A nanobody against the sulfur relay protein TusB/DsrH

How does a binder cover nonpolar side chains while satisfying the polar groups that lie among them? This site on Acinetobacter TusB/DsrH, a sulfur relay protein, poses that problem twice: a helix presents leucines and aromatic rings beside serines, and a nearby strand and loop offer both side chains and backbone hydrogen-bonding groups. All structures and binding outcomes here are computed predictions, with no measurements behind them.

Target sequence: MSNSTLFLIQGDYSKAASLLTQLQQMATPQDQIVLMAESILLYAEPALESYTLYILKADTDVLPEVKSLPLNIIDYSEFSNLLLQHTRCISLK

Starting nanobody: QVQLVESGGGMVQPGGSLRLSCAASGFTFDYIYSSWVRRAPGKGPEWVSYIIIIVGHIDYADSVKGRFTISRDNAKNTLYLQMNSLKPEDTALYYCARLERPEGIGFEFIWGQGTQVTVSS

The two are predicted to dock like this:
């Protein structure tokens, strides 16, 4: 198990500034991030550059061009493994 | 101070059935992920089935598809694993793992102590 926190970002895109602010206040450099649903639109935000980002494959329909970018796109099996690898998870929405 | 207690294991002949339970005690606001993991003699852990509640997805390891069914009873705060058509290869210590929110905004993994399933003729 990792000592890092896994952050699940699920908010509407309209909440982007609030979500990014909360994340920066809580996260450390070793923490990892899963962008979910509309929040995948945040993939290129400068505030996220220092973190390992994951995007759920099931959510890529929201923004199909992410499939051609060098991003960590994971299926549900990989998401389950990621959850099991972390002792703590925080959901922001 | 959430605790998980597995039960329902035991000795059964090949082709038999067992229903494992994983009951949570103590206070928790909610949980967003649960899984059954097994450890066979001399082997490392193998995931069996999971529910990713936050996205509404259930899956099973190929070795148990069609034979095992994961479910939950919200009123009893209990996760189940129905195991049918059991085989000797299913012999293992079965653990429940749940990602619970006992306080605050953080979810933490809680593991049970395990329940033994032995399938032998």
């Amino acid at each position: 198990m990792s000592n890092s926190t896994l952050f699940l970002i699920q908010g509407d895109y309209s909440k982007a500034a609030s979500l990014l602010t909360q994340l920066q206040q809580m996260a450390t450099p070793q923490d990892q991030i899963v962008l979910m649903a509309e929040s995948i639109l945040l993939y290129a935000e400068p505030a996220l550059e220092s973190y390992t980002l994951y995007i759920l494959k099931a959510d890529t329909d929201v923004l199909p061009e992410v499939k051609s970018l060098p991003l960590n796109i994971i299926d549900y099996s990989e998401f389950s493994n990621l959850l099991l690898q972390h002792t703590r998870c925080i959901s922001l929405k | 101070q959430v605790q998980l207690v597995e039960s329902g294991g035991g000795m059964v002949q090949p082709g038999g059935s067992l229903r494992l339970s994983c009951a949570a005690s103590g206070f928790t606001f909610d949980y967003i992920y649960s899984s059954w993991v097994r450890r066979a003699p001399g082997k490392g852990p193998e995931w069996v089935s999971y529910i990713i509640i936050i996205v509404g997805h259930i899956d099973y390891a190929d070795s148990v598809k069609g034979r095992f069914t994961i479910s939950r009873d919200n009123a009893k705060n209990t996760l189940y694993l129905q195991m049918n058509s059991l085989k000797p290869e299913d012999t293992a210590l079965y653990y429940c793992a749940r990602l619970e929110r006992p306080e605050g905004i953080g979810f933490e993994f809680i593991w049970g102590q395990g329940t033994q399933v032995t399938v032998s003729s």

Numbering runs sequentially along each chain, without an antibody scheme. Residues belong to the binder unless marked as the target's. Each round is compared with the incumbent, the best design so far.

1. With Y50W introduced, predicted affinity falls. In CDR2, Tyr50 rests against target Ser80 and hydrogen-bonds to the backbone of target Ser77. Tryptophan keeps the packing but loses the bond. The missing hydroxyl is a likely cause, although contacts also shift elsewhere.

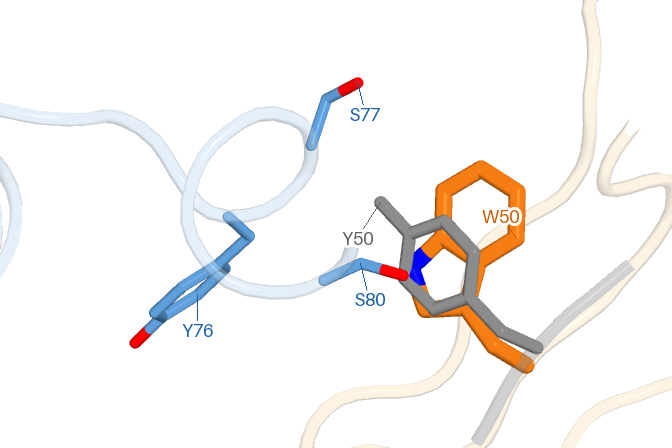
Y50W, with the old side chain gray, the new one orange, and target Tyr76, Ser77 and Ser80 blue. These views use one predicted model apiece and draw its polar contacts as dashes; the text goes by what most predictions agree on, which may be fewer bonds.

2. Once Y33F/H57R/I105G is in the sequence, expected affinity is far lower. Tyr33 in CDR1 hydrogen-bonds to target Ser80, His57 in CDR2 meets target Tyr76, and Ile105 in CDR3 touches target Met26. The variant cannot be placed reliably, and the lost hydroxyl, added charge and deleted side chain are all suspects.

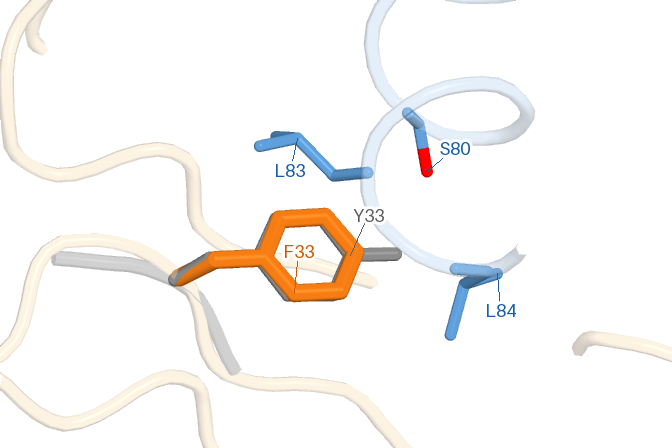
Y33F, laid onto the earlier pose, with target Ser80, Leu83 and Leu84.

3. Here F109Y sharply lowers predicted binding. Phe109 in CDR3 lies against target Leu83 and Leu84, and its backbone bonds to that of target Thr87. No dependable complex emerges with tyrosine, perhaps because this nonpolar spot cannot accommodate a hydroxyl on a rigid ring.

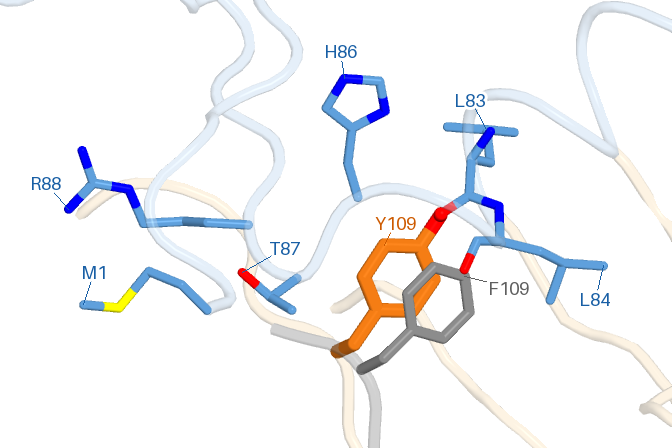
F109Y beside target Leu83, Leu84 and Thr87.

4. V55M/H57D/L99Y seems to hurt modelled binding badly. Val55 and His57 in CDR2 contact target Tyr76, while Leu99 in CDR3 contacts target Cys89. Extra bulk or the new carboxylate could disturb this packing, but the variant's position is too uncertain to tell.

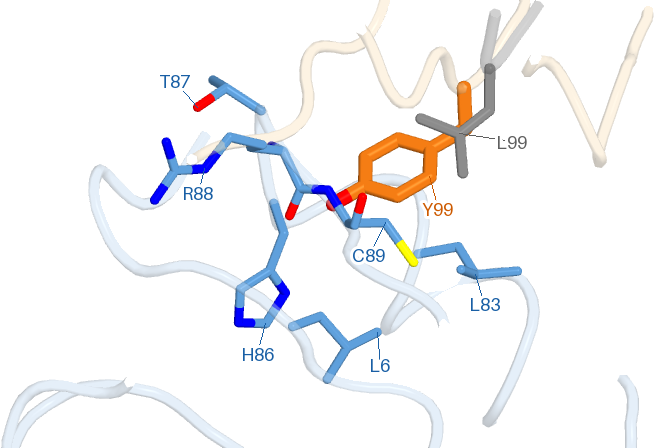
L99Y, overlaid on the earlier pose, near target Leu83 and Cys89.

5. I'd call F109M a predicted winner for binding. Methionine preserves the contacts with target Leu83 and Leu84 and the backbone bond to target Thr87, and now also packs against that threonine. A flexible nonpolar chain probably fits here better than a ring. This variant becomes the incumbent.

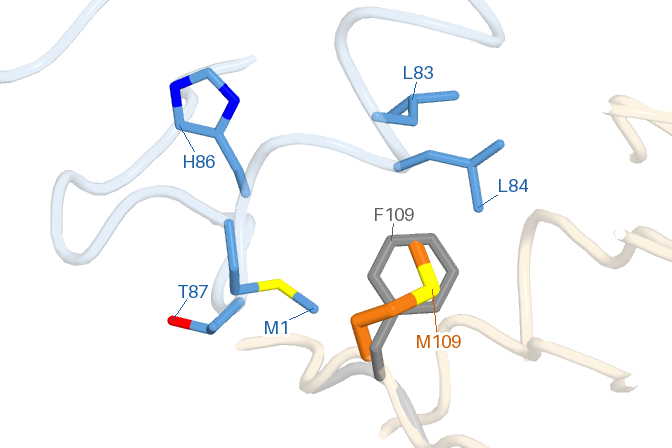
F109M with target Leu83, Leu84 and Thr87.

6. Predicted affinity with F107M is compromised. In CDR3, both phenylalanine and methionine touch target Cys89 and share a backbone hydrogen bond with it, so the contacts do not explain the loss. Phe107 stays.

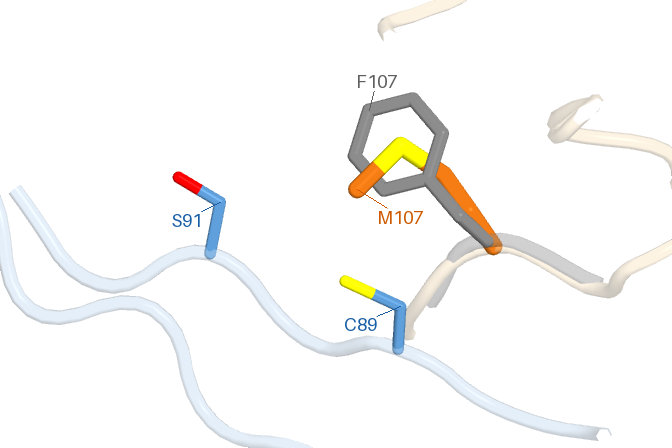
F107M beside target Cys89 and Ser91.

7. With A97Y/L99I/G106L introduced, computed affinity falls steeply. In CDR3, Ala97 grazes target Leu84, Leu99 meets target Cys89, and Gly106 skims target Cys89 and Ile90. Two small residues grow and a third changes its branching. Crowding is plausible, but there is no trustworthy bound structure to inspect.

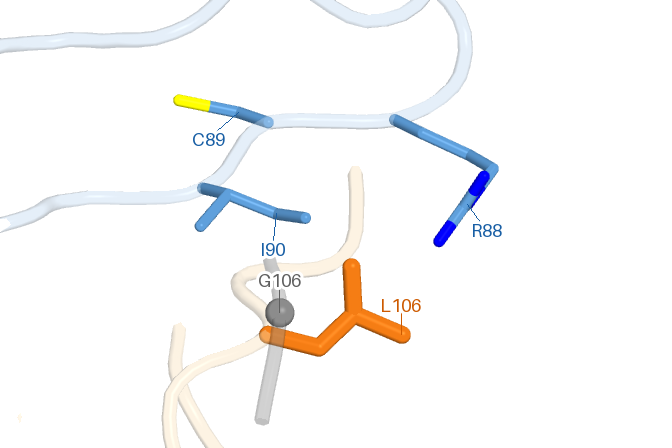
G106L near target Arg88, Cys89 and Ile90.

8. Once Y50T/I52G/G106T is in place, predicted affinity is much lower, and the binding mode is unresolved. Threonine is probably too short to replace Tyr50's bond to target Ser77, and glycine removes the CDR2 side chain that covers target Tyr76 and Phe79. Neither effect can be separated from that of Thr106.

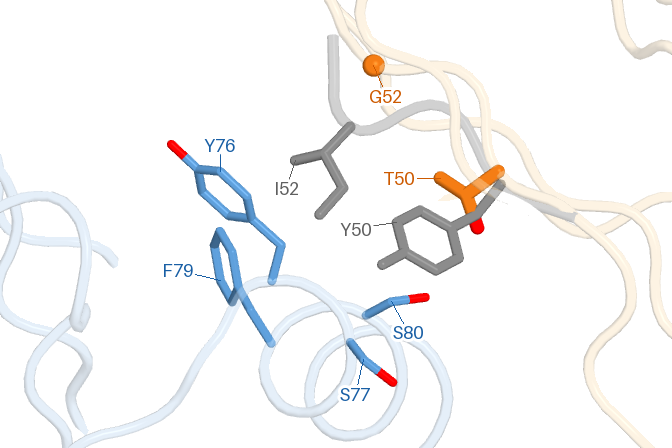
Y50T/I52G, laid onto the earlier pose, with target Tyr76, Ser77, Phe79 and Ser80.

9. Here I52E greatly lowers expected binding. Ile52 sits against the rings of target Tyr76 and Phe79, whereas the glutamate variant finds no convincing placement. Burying a carboxylate there would probably strip away its water without supplying a countercharge.

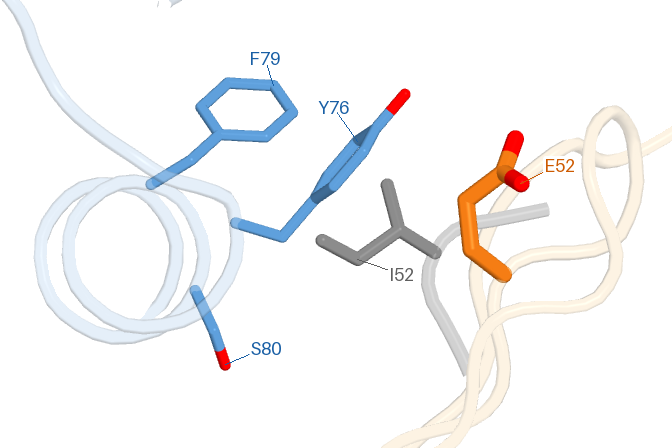
I52E beside target Tyr76, Phe79 and Ser80.

10. S35E/Y50P/I54L appears very harmful to predicted binding. Ser35 in CDR1 brushes target Leu84, Tyr50 bonds to target Ser77, and Ile54 in CDR2 touches target Met36 in the incumbent. Charge near a leucine or proline's backbone constraint could be responsible, but the variant's geometry is uncertain.

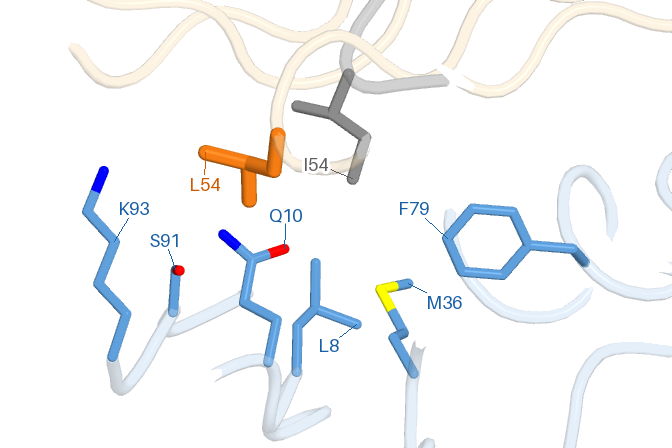
I54L near target Gln10, Met36 and Phe79.

11. I'd call Y33S/V55I/F107Y a heavy loser in predicted binding. No reliable complex is obtained. Serine removes the ring that spans target Ser80, Leu83 and Leu84, a plausible cost, but the mutations beside target Tyr76 and Cys89 come with it, so blame cannot be assigned.

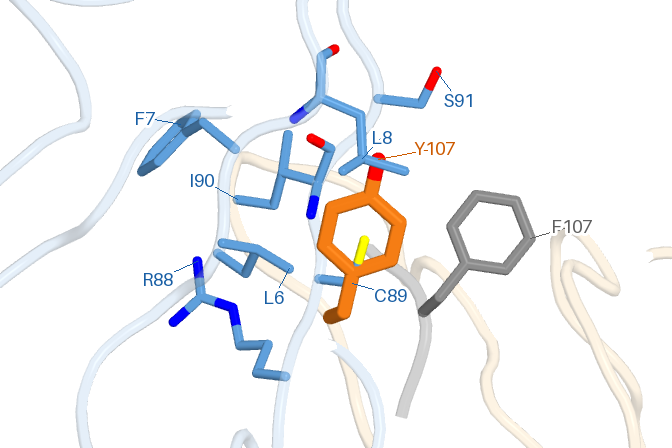
F107Y, overlaid on the earlier pose, along target Arg88 to Ser91.

12. Predicted affinity with F107Y alone is improved. Tyrosine retains phenylalanine's packing and backbone bond with target Cys89, leaving the gain unexplained by contacts. The previous loss therefore probably involves Y33S, V55I or both: a combination can hide a useful mutation. Tyr107 joins the incumbent.

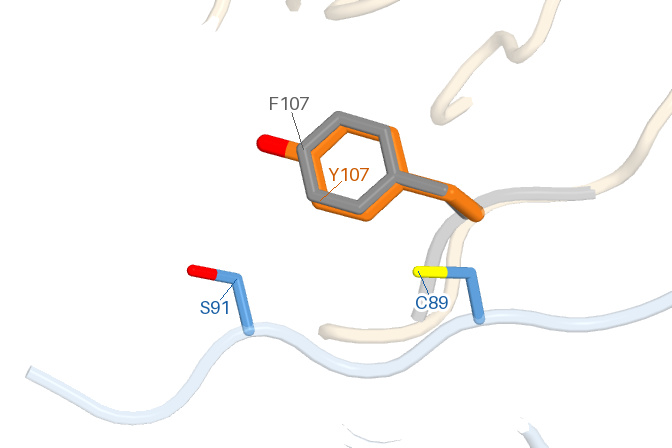
F107Y with target Cys89 and Ser91.

13. With L99M/G106V/E108H introduced, modelled affinity rises. Met99 keeps the contact with target Cys89 and also reaches target Leu83. Val106 settles against target Arg88 and Ile90, which glycine hardly reaches, while His108, also in CDR3, remains peripheral. Elsewhere, Ile54 gains target Phe79. Fuller packing may explain the benefit, though no mutation is isolated. All three carry forward.

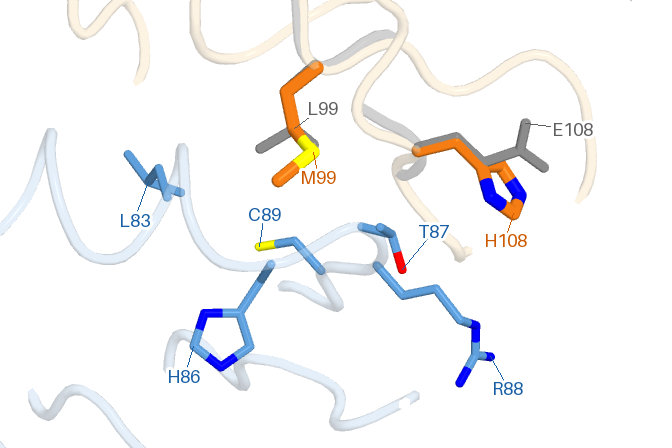
L99M/E108H near target Leu83, Thr87, Arg88 and Cys89.

14. Once I54F/A97L/V106L is in the sequence, expected affinity is far lower. Phe54 trades target Gln10 for target Met36, while the two leucines gain no partners. Ile52 loses target Ser80, and framework Trp111 loses target Leu84, suggesting that the combined bulk unsettles neighbouring packing.

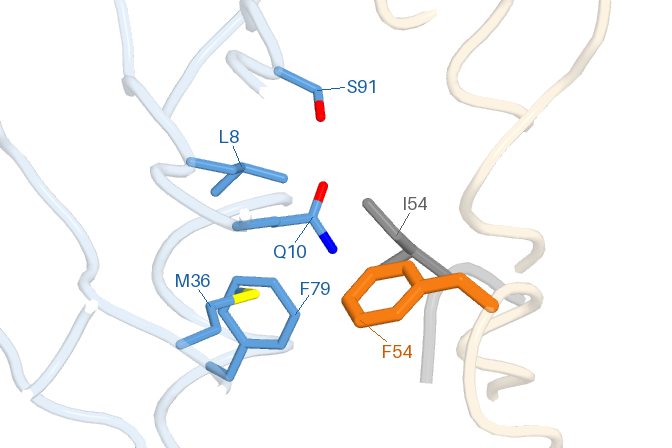
I54F among target Gln10, Met36 and Phe79.

15. Here Y33F/I52V/A97H strongly lowers predicted binding. Phe33 keeps its packing but loses the bond to target Ser80. Val52 holds target Phe79 but releases target Tyr76 and Ser80, and His97 stays marginal. Tyr50's bond to target Ser77 also disappears. Together these changes suggest a looser hold on the helix.

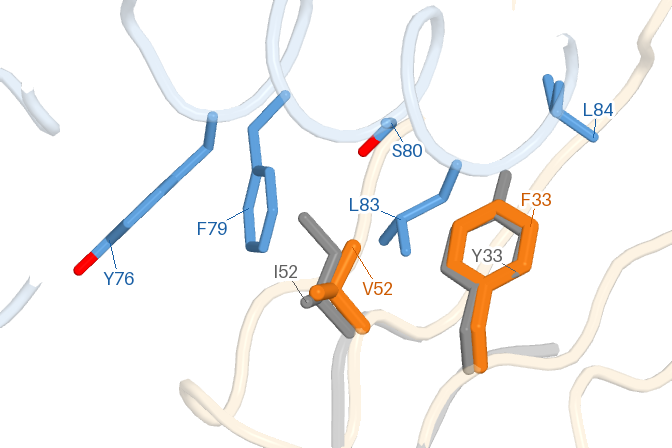
Y33F/I52V with target Tyr76, Phe79, Ser80, Leu83 and Leu84.

16. H57Q seems to matter little for computed binding. Glutamine leans on target Tyr76 as histidine does, and Val55 gains target Phe79. The imidazole ring appears dispensable, but the incumbent keeps His57.

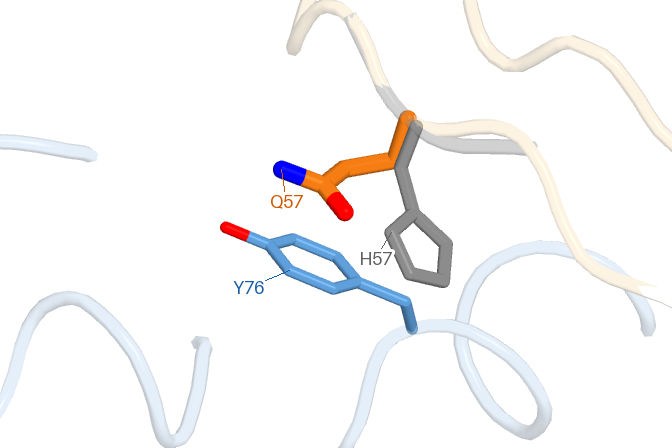
H57Q beside target Tyr76.

17. I'd call I105R about neutral for predicted binding. Arginine maintains the contact with target Met26 and adds a hydrogen bond to target Gln22, while Ile54 loses target Phe79. The new bond may merely replace one to water, or be offset by the lost packing. Ile105 stays.

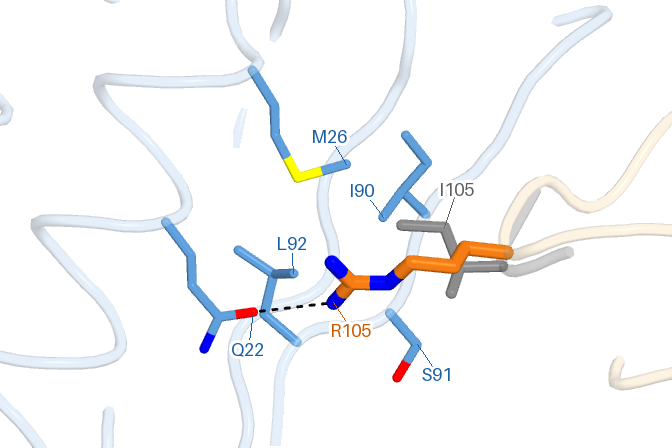
I105R near target Gln22 and Met26.

18. Predicted affinity with V55N is compromised. Asparagine still touches target Tyr76 and even hydrogen-bonds to it, but Ile52 loses target Ser80, and Ile54 loses target Gln10 and Phe79. The bond apparently does not repay that disruption, and Val55 stays.

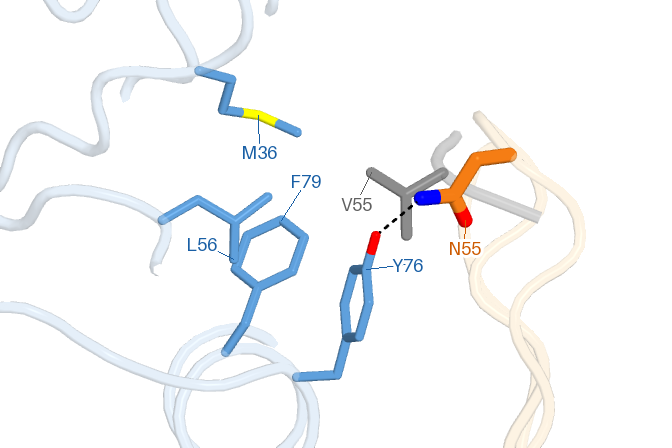
V55N with target Met36, Leu56, Tyr76 and Phe79.

The best design of the series carries L99M/G106V/F107Y/E108H/F109M, all in CDR3. It is predicted to bind far better than the start, and its interface is modelled with confidence.

Final sequence: QVQLVESGGGMVQPGGSLRLSCAASGFTFDYIYSSWVRRAPGKGPEWVSYIIIIVGHIDYADSVKGRFTISRDNAKNTLYLQMNSLKPEDTALYYCARMERPEGIVYHMIWGQGTQVTVSS

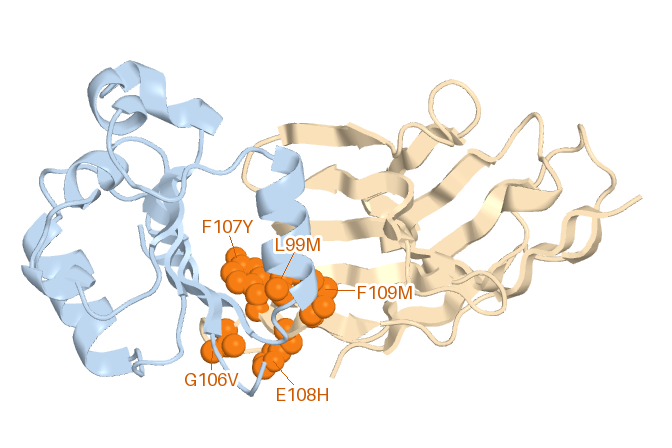
The final complex, with the target pale blue, the binder pale orange, and side chains that differ from the start as orange spheres.

Along the target's helix, the predictions favor tyrosines at binder positions 33 and 50, combining packing with hydrogen bonds to target Ser80 and the backbone of target Ser77. Beside them, aliphatic Ile52, Ile54 and Val55 cover target Tyr76 and Phe79.

In CDR3, they favor an aromatic residue at 107, preferably tyrosine, and flexible methionine at 109, with backbone bonds to target Cys89 and Thr87 respectively. Met99, Val106 and His108 are favored as a set. Position 57 tolerates glutamine, and 105 tolerates arginine.

The predictions argue against tryptophan at binder position 50, glutamate at 52, asparagine at 55, methionine at 107 and tyrosine at 109. Enlarging Ala97 or replacing Tyr33 is also suspect, though tested only in combinations. Overall, they favor close nonpolar packing around the existing hydrogen bonds over new bonds that cost packing elsewhere.